Side-chain changes in a minibinder against Ribonuclease VapC

A tryptophan, with its broad aromatic ring, sits in a helix near the amino terminus of Ribonuclease VapC from Bacteria candidate phyla, the target of this study. Nearby lie aliphatic, polar and charged side chains. A helical minibinder of 67 residues was altered one change at a time, and each variant was compared with the best design so far. All structures and binding outcomes described here were computed, not measured.

Target sequence: MNSVVLDTSVVIKWLNQSSEENIDKADEIMEAALRGKIKLFAPELARYECGNVLLKGKKMNPSEAQIVLGTAYALPITFISESEDMAKETFEIAFGMGITYYDAAFLCLAKKIDATLVTENIKHQAESKGIKVVSLSEYIVVS

Starting binder sequence: MEKEEFIERMAKLWEEIRSSKKLNPEDRIILMVKLRRFLRKVLGRYDPEEAEEDLAEFKEELKRLKQ

Predicted starting complex, target first:
């Protein structure tokens, strides 16, 4: 069973915050996880990024927020807390690639659990570091 | 009915699904996903008659799954 790390840009698709692009692919990934074909992971950081995107994006009334945030928390996603070892490696990845610590945290998790990172924003440098990254539009669920 | 009021009704239904002891975990998540898709449709284009028909269909599925 394949493990997948979800970038915040993918989780947001289920929160209706971005464009309508690739929503069908995001829904396919979620349904596959519900059927046990793949395991979904994300850094705990992603919860805060989603909340912040919703707050700073489109105005959302409490009823919309209840449904949207509640759905995100109900999804079969295992959220991983940062350890000291992960923090050190995250820093090394961020420094070496010239990216933010937050972005590197997703890559670090994907590397640590031997998972594919699925994202809307491909960072081609990650493949040279041995971390598999696939765009949401090109990801194919493998059972 | 106003879009905002309809969304409030959807939020109450969300809480019913979340708190239901009669739904198995897989059905609960499937219904939550369907309700999110329904919310996306309502936010994109709100037609009150279509929305009421969709909600009625959703409630019938919920009732059937609560065995």
């Amino acid at each position: 069973m394949n493990s997948v790390v979800l970038d915040t840009s993918v989780v947001i698709k289920w929160l209706n915050q971005s464009s309508e692009e690739n929503i069908d692919k995001a829904d396919e990934i979620m349904e596959a996880a519900l059927r046990g074909k793949i395991k979904l992971f994300a850094p705990e950081l992603a919860r805060y990024e989603c909340g912040n995107v919703l707050l700073k994006g489109k105005k959302m009334n409490p009823s919309e927020a209840q449904i949207v945030l509640g759905t995100a928390y109900a999804l079969p996603i295992t959220f991983i807390s940062e350890s000291e070892d992960m923090a050190k490696e995250t820093f090394e990845i961020a420094f070496g690639m010239g990216i933010t610590y937050y972005d590197a945290a997703f890559l670090c998790l994907a590397k640590k659990i031997d998972a594919t990172l699925v994202t809307e924003n491909i960072k081609h440098q990650a493949e040279s570091k041995g971390i598999k990254v696939v765009s949401l539009s090109e990801y194919i669920v493998v059972s | 009915m106003e879009k905002e009021e309809f969304i409030e009704r959807m939020a109450k239904l969300w809480e019913e699904i979340r708190s239901s002891k009669k739904l198995n975990p897989e059905d609960r998540i499937i219904l939550m996903v369907k309700l999110r898709r329904f919310l996306r449709k309502v936010l994109g284009r709100y037609d009150p008659e279509e929305a009421e028909e969709d909600l009625a269909e959703f409630k019938e599925e919920l009732k059937r799954l609560k065995q």

The first variant carried Leu39Phe, in the binder's second helix. The starting design had no reliably modelled position on the target, so neither Leu39 nor any other residue had known partners. Predicted binding was weaker. The aromatic replacement left the placement uncertain, and the change was dropped.

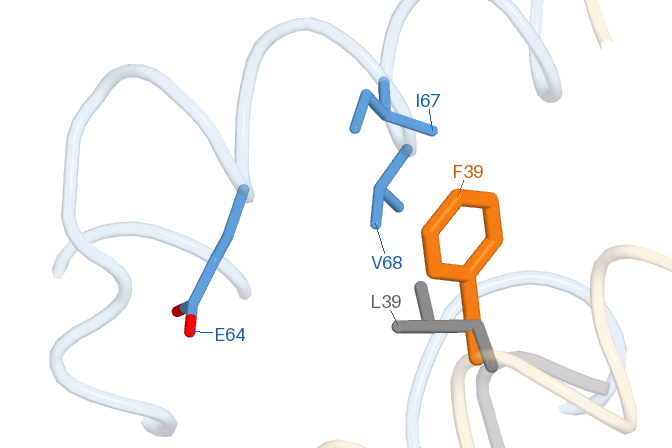
Leu39Phe near target Glu64, Ile67 and Val68, with the old side chain gray, the new one orange and target residues blue. Here and below, any dashes link polar atoms that lie close in one sampled model; the text counts only contacts that most of the models share.

Met32Val put a short, branched side chain in place of a flexible one in the same helix. This variant was predicted to bind more weakly. It also lacked a settled position, so no contacts could explain the result.

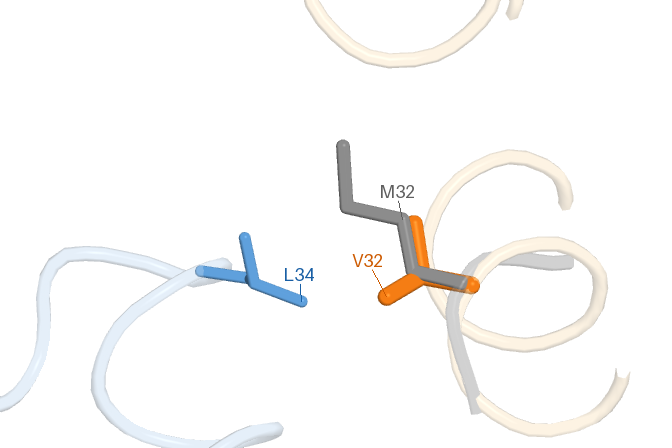
Met32Val near target Leu34, with the old binder laid onto the new pose.

Arg37Met removed a positive charge from the second helix while keeping a long side chain. Predicted binding weakened, and the complex remained ill-defined.

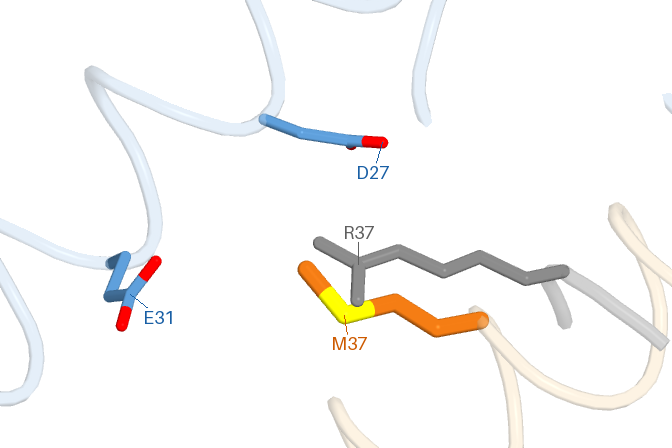
Arg37Met near target Asp27 and Glu31.

Ile29Phe exchanged an aliphatic residue early in that helix for an aromatic one. The result was weaker predicted binding, with no dependable interface to interpret.

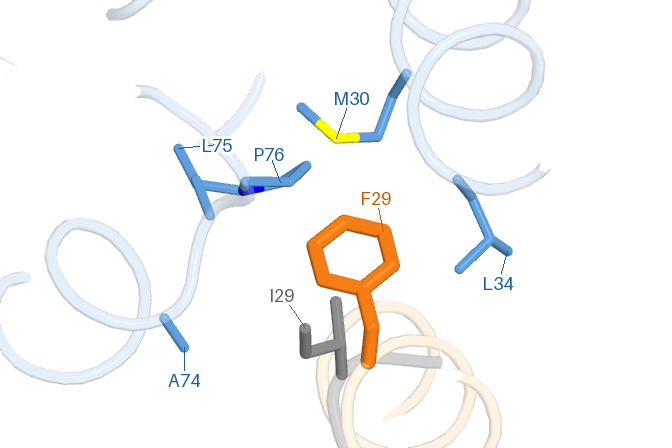
Ile29Phe near target Met30, Leu34, Ala74, Leu75 and Pro76.

In the binder's first helix, Glu8Ile replaced an acid with a hydrophobic residue. The variant was predicted to bind more weakly, and its location on the target stayed unresolved.

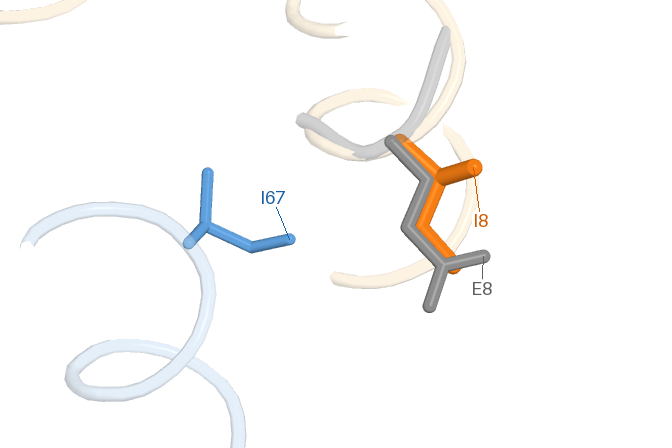
Glu8Ile near target Ile67, with the old binder laid onto the new pose.

Arg37Ile returned to position 37 with a branched side chain. Predicted binding was weaker here too. Both hydrophobic replacements had fared worse than arginine, hinting that its charge or hydrogen bonding was useful, although neither gave a trustworthy model.

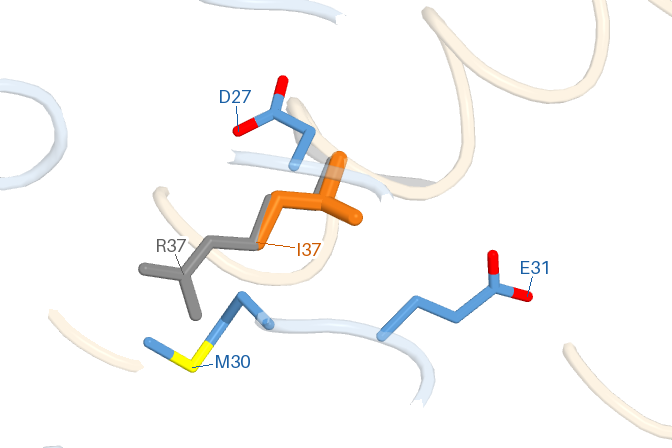
Arg37Ile near target Asp27, Met30 and Glu31, with the old binder laid onto the new pose.

Ile29Tyr offered a ring bearing a hydroxyl at position 29. It was predicted to bind more weakly and found no stable placement. Perhaps this position suited aromatic bulk poorly, but no contacts were available to confirm it.

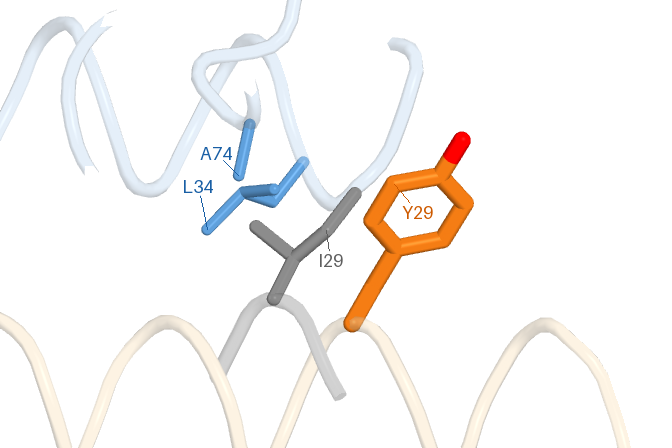
Ile29Tyr near target Leu34 and Ala74.

Ala11Arg replaced a small residue of the first helix, without known partners, with a long, charged one. Predicted binding was much stronger, and the binder now took up a well-defined position. Arg11 lay against the target's Ser63, Gln66 and Ile67. Its flexible stem probably reached a surface that alanine could not, covering the isoleucine while keeping its charged tip in polar surroundings. This variant became the best design so far.

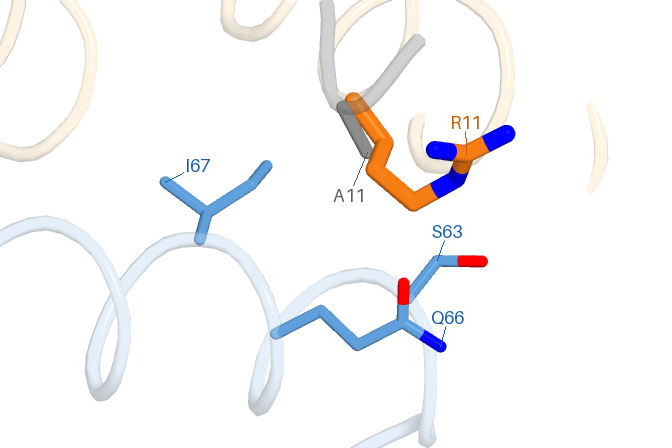
Ala11Arg with target Ser63, Gln66 and Ile67.

Glu4His altered a first-helix residue that only grazed the target's Asn61. The variant was predicted to bind far more weakly and was discarded. Histidine brushed Asn61 just as lightly, so the contacts did not explain the loss; the missing negative charge may have mattered.

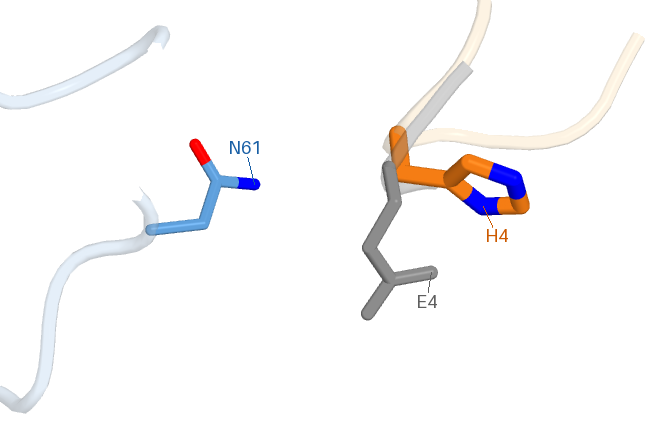
Glu4His with target Asn61.

Glu8Gln neutralized a binder residue that formed a hydrogen bond with the target's Ser63. Predicted binding was much weaker, although glutamine kept that bond. Elsewhere, binder Ile7, Arg11 and Arg36 lost contact with target Asn61, Ser63 and Ile67, respectively. Binder Glu4 gained a hydrogen bond to Ser63, while Leu39 met target Ile67 and Leu43 met target Glu64. Since isoleucine had also done worse here, the acid may have helped set the binder's alignment. Glu8 was retained.

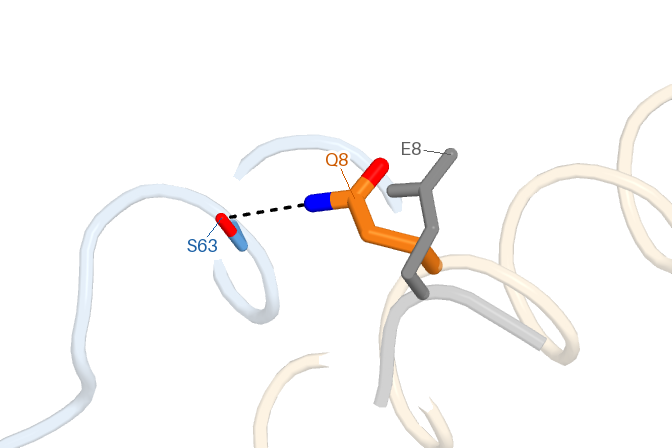
Glu8Gln with target Ser63.

Val33Trp enlarged a second-helix residue that rested on the target's Trp14 and Met30. Predicted binding became far weaker, and the binder no longer had a reliable placement. The likeliest reading was that the space beside the target's tryptophan could not hold another large ring.

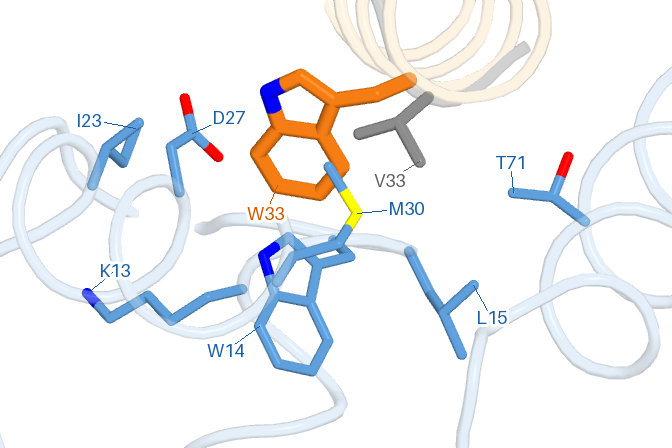
Val33Trp laid onto the earlier design's pose, with target residues including Trp14, Leu15, Met30 and Thr71.

Arg11Tyr replaced the binder arginine lying along target Ser63, Gln66 and Ile67. This variant was predicted to bind much more weakly, and the defined arrangement was lost. As neither alanine nor tyrosine had served, size alone seemed insufficient, and arginine's flexibility or charge was probably involved. The arginine stayed.

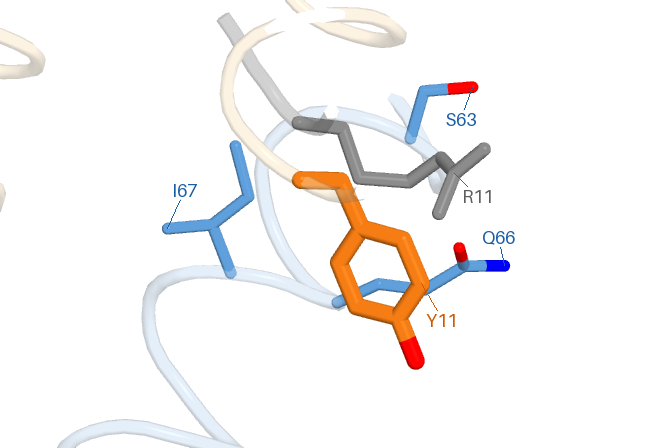
Arg11Tyr with target Ser63, Gln66 and Ile67.

Arg36Thr shortened a well-connected residue of the second helix. Arg36 had formed a salt bridge with target Glu64 and hydrogen bonds to Asn16 and the backbone of Leu15, while touching Leu15, Glu64, Ile67 and Val68. Predicted binding was stronger, and the change was carried forward. Thr36 nestled against target Leu15, Val68 and Thr71, making a hydrogen bond to the last. Binder Arg37 gained contact with target Trp14 and Asn16, and Leu39 with Glu64. Meanwhile, binder Glu8 lost its bond to target Ser63, and Arg11 left Ser63 and Gln66. A compact side chain with a methyl and a hydroxyl plausibly suited this largely nonpolar hollow better than a bulky cation, letting the helix settle differently.

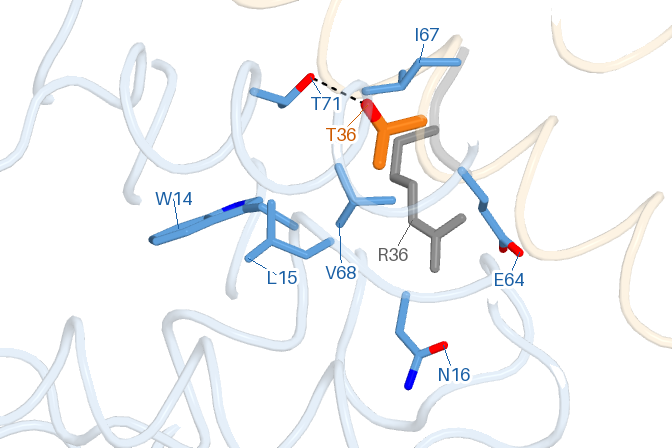
Arg36Thr with target Trp14, Leu15, Asn16, Glu64, Ile67, Val68 and Thr71.

Gly44Asp changed a second-helix position that had no persistent contact with the target. The variant was predicted to bind more tightly and became the best design so far. Asp44 likewise stayed clear of the target. Binder Glu4 gained a hydrogen bond to target Ser63, Arg40 gained packing against Glu64 while leaving Gln17, and Leu39 lost contact with Glu64. The benefit was presumably indirect, perhaps through the binder's own conformation or charge.

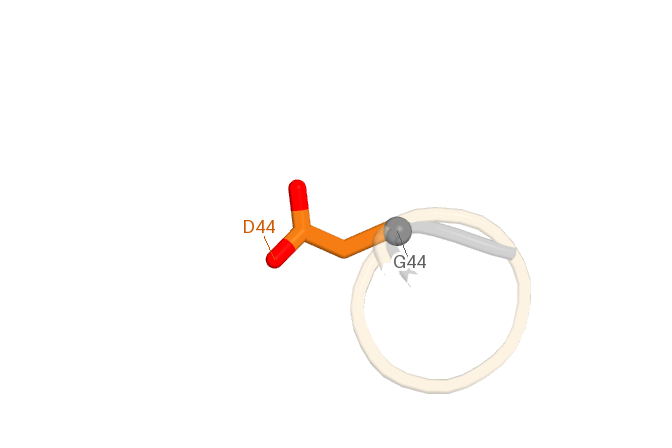
Gly44Asp, with no target residue close enough to be drawn.

Arg40Val removed a binder side chain that made a salt bridge with target Glu64 and a hydrogen bond to Asn16, and also lay against Met60. Predicted binding was weaker, so the arginine was kept. Valine touched only target Asn16 and Gln17. Binder Met32 and Leu43 gained contacts with target Thr71 and Met60, respectively, but Glu4 lost its bond to Ser63 and Ile7 withdrew from Ser63 and Glu64. Unlike position 36, this more polar location appeared to need arginine's reach and charge.

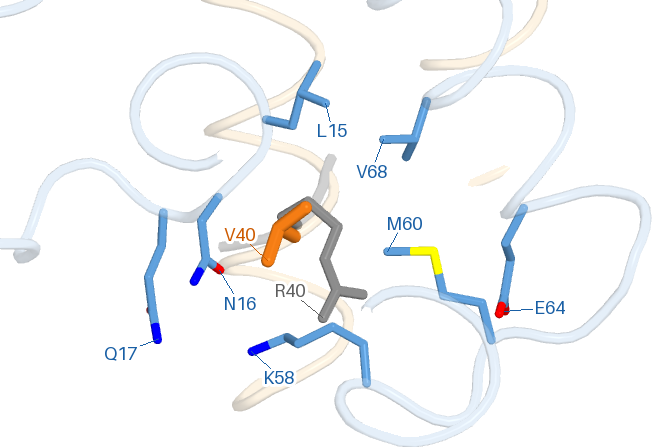
Arg40Val with target residues including Asn16, Gln17, Met60 and Glu64.

Val33Ile added a carbon to a binder residue that by then touched only the target's Trp14. Predicted binding was essentially unchanged, and valine remained. Isoleucine contacted target Met30 and Leu75 as well as Trp14, and binder Ile29 reached target Pro76. The space evidently tolerated modest growth, though not a tryptophan, and the extra contacts brought no clear return.

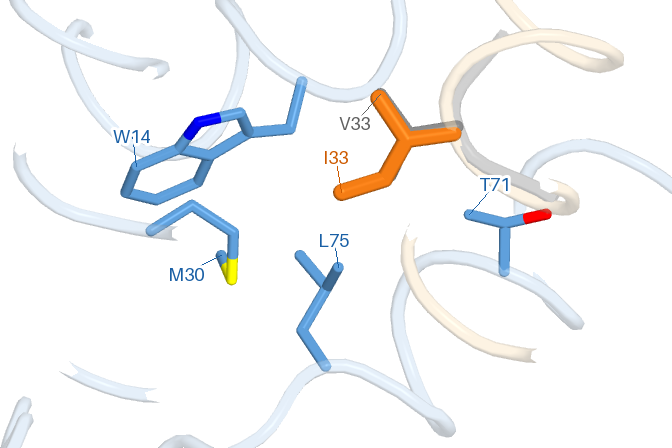
Val33Ile with target Trp14, Met30, Thr71 and Leu75.

The best design overall combined Ala11Arg, Arg36Thr and Gly44Asp. It had a confidently modelled interface and was predicted to bind far more tightly than the starting design.

Final binder sequence: MEKEEFIERMRKLWEEIRSSKKLNPEDRIILMVKLTRFLRKVLDRYDPEEAEEDLAEFKEELKRLKQ

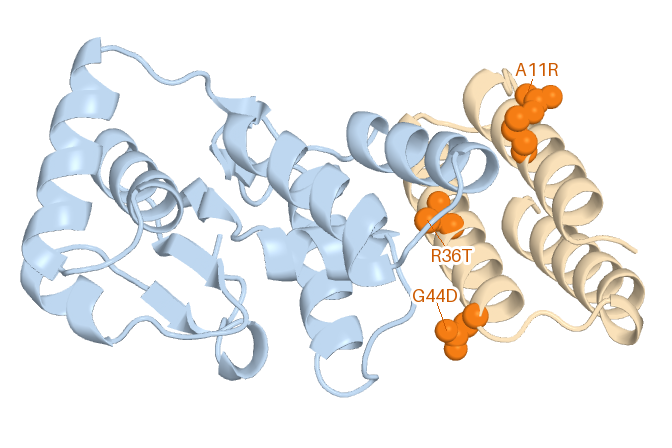
The final complex, with the target pale blue, the binder pale orange and side chains that differ from the start as orange spheres.

For this target, the predictions favored compact side chains at the centre of the interface and long, charged ones around it. Binder position 33 suited valine or isoleucine against the target's Trp14, and position 36 suited threonine beside target Leu15, Val68 and Thr71. Arginine was preferred at position 11, over target Ile67, and at position 40, paired with target Glu64 and Asn16. Arg37 formed a salt bridge with target Asp27 and a hydrogen bond to the backbone of Lys13 in the final model, although its replacements were tried only before the binder had a defined placement.

Supporting contacts came from the binder's own Trp14, against target Ile67, Gly70 and Thr71, and from hydrophobic residues: Ile29 and Ile30 on target Leu34, Met32 on Ala74, and Leu39 on Ile67. Acids were favored at binder position 4, hydrogen-bonded to target Asn61 and Ser63, and for less evident reasons at positions 8 and 44. The predictions argued against tyrosine at position 11, tryptophan at 33 and removal of the charges at 4, 8 and 40, and more tentatively against rings at 29 and 39, valine at 32 and hydrophobic residues at 37.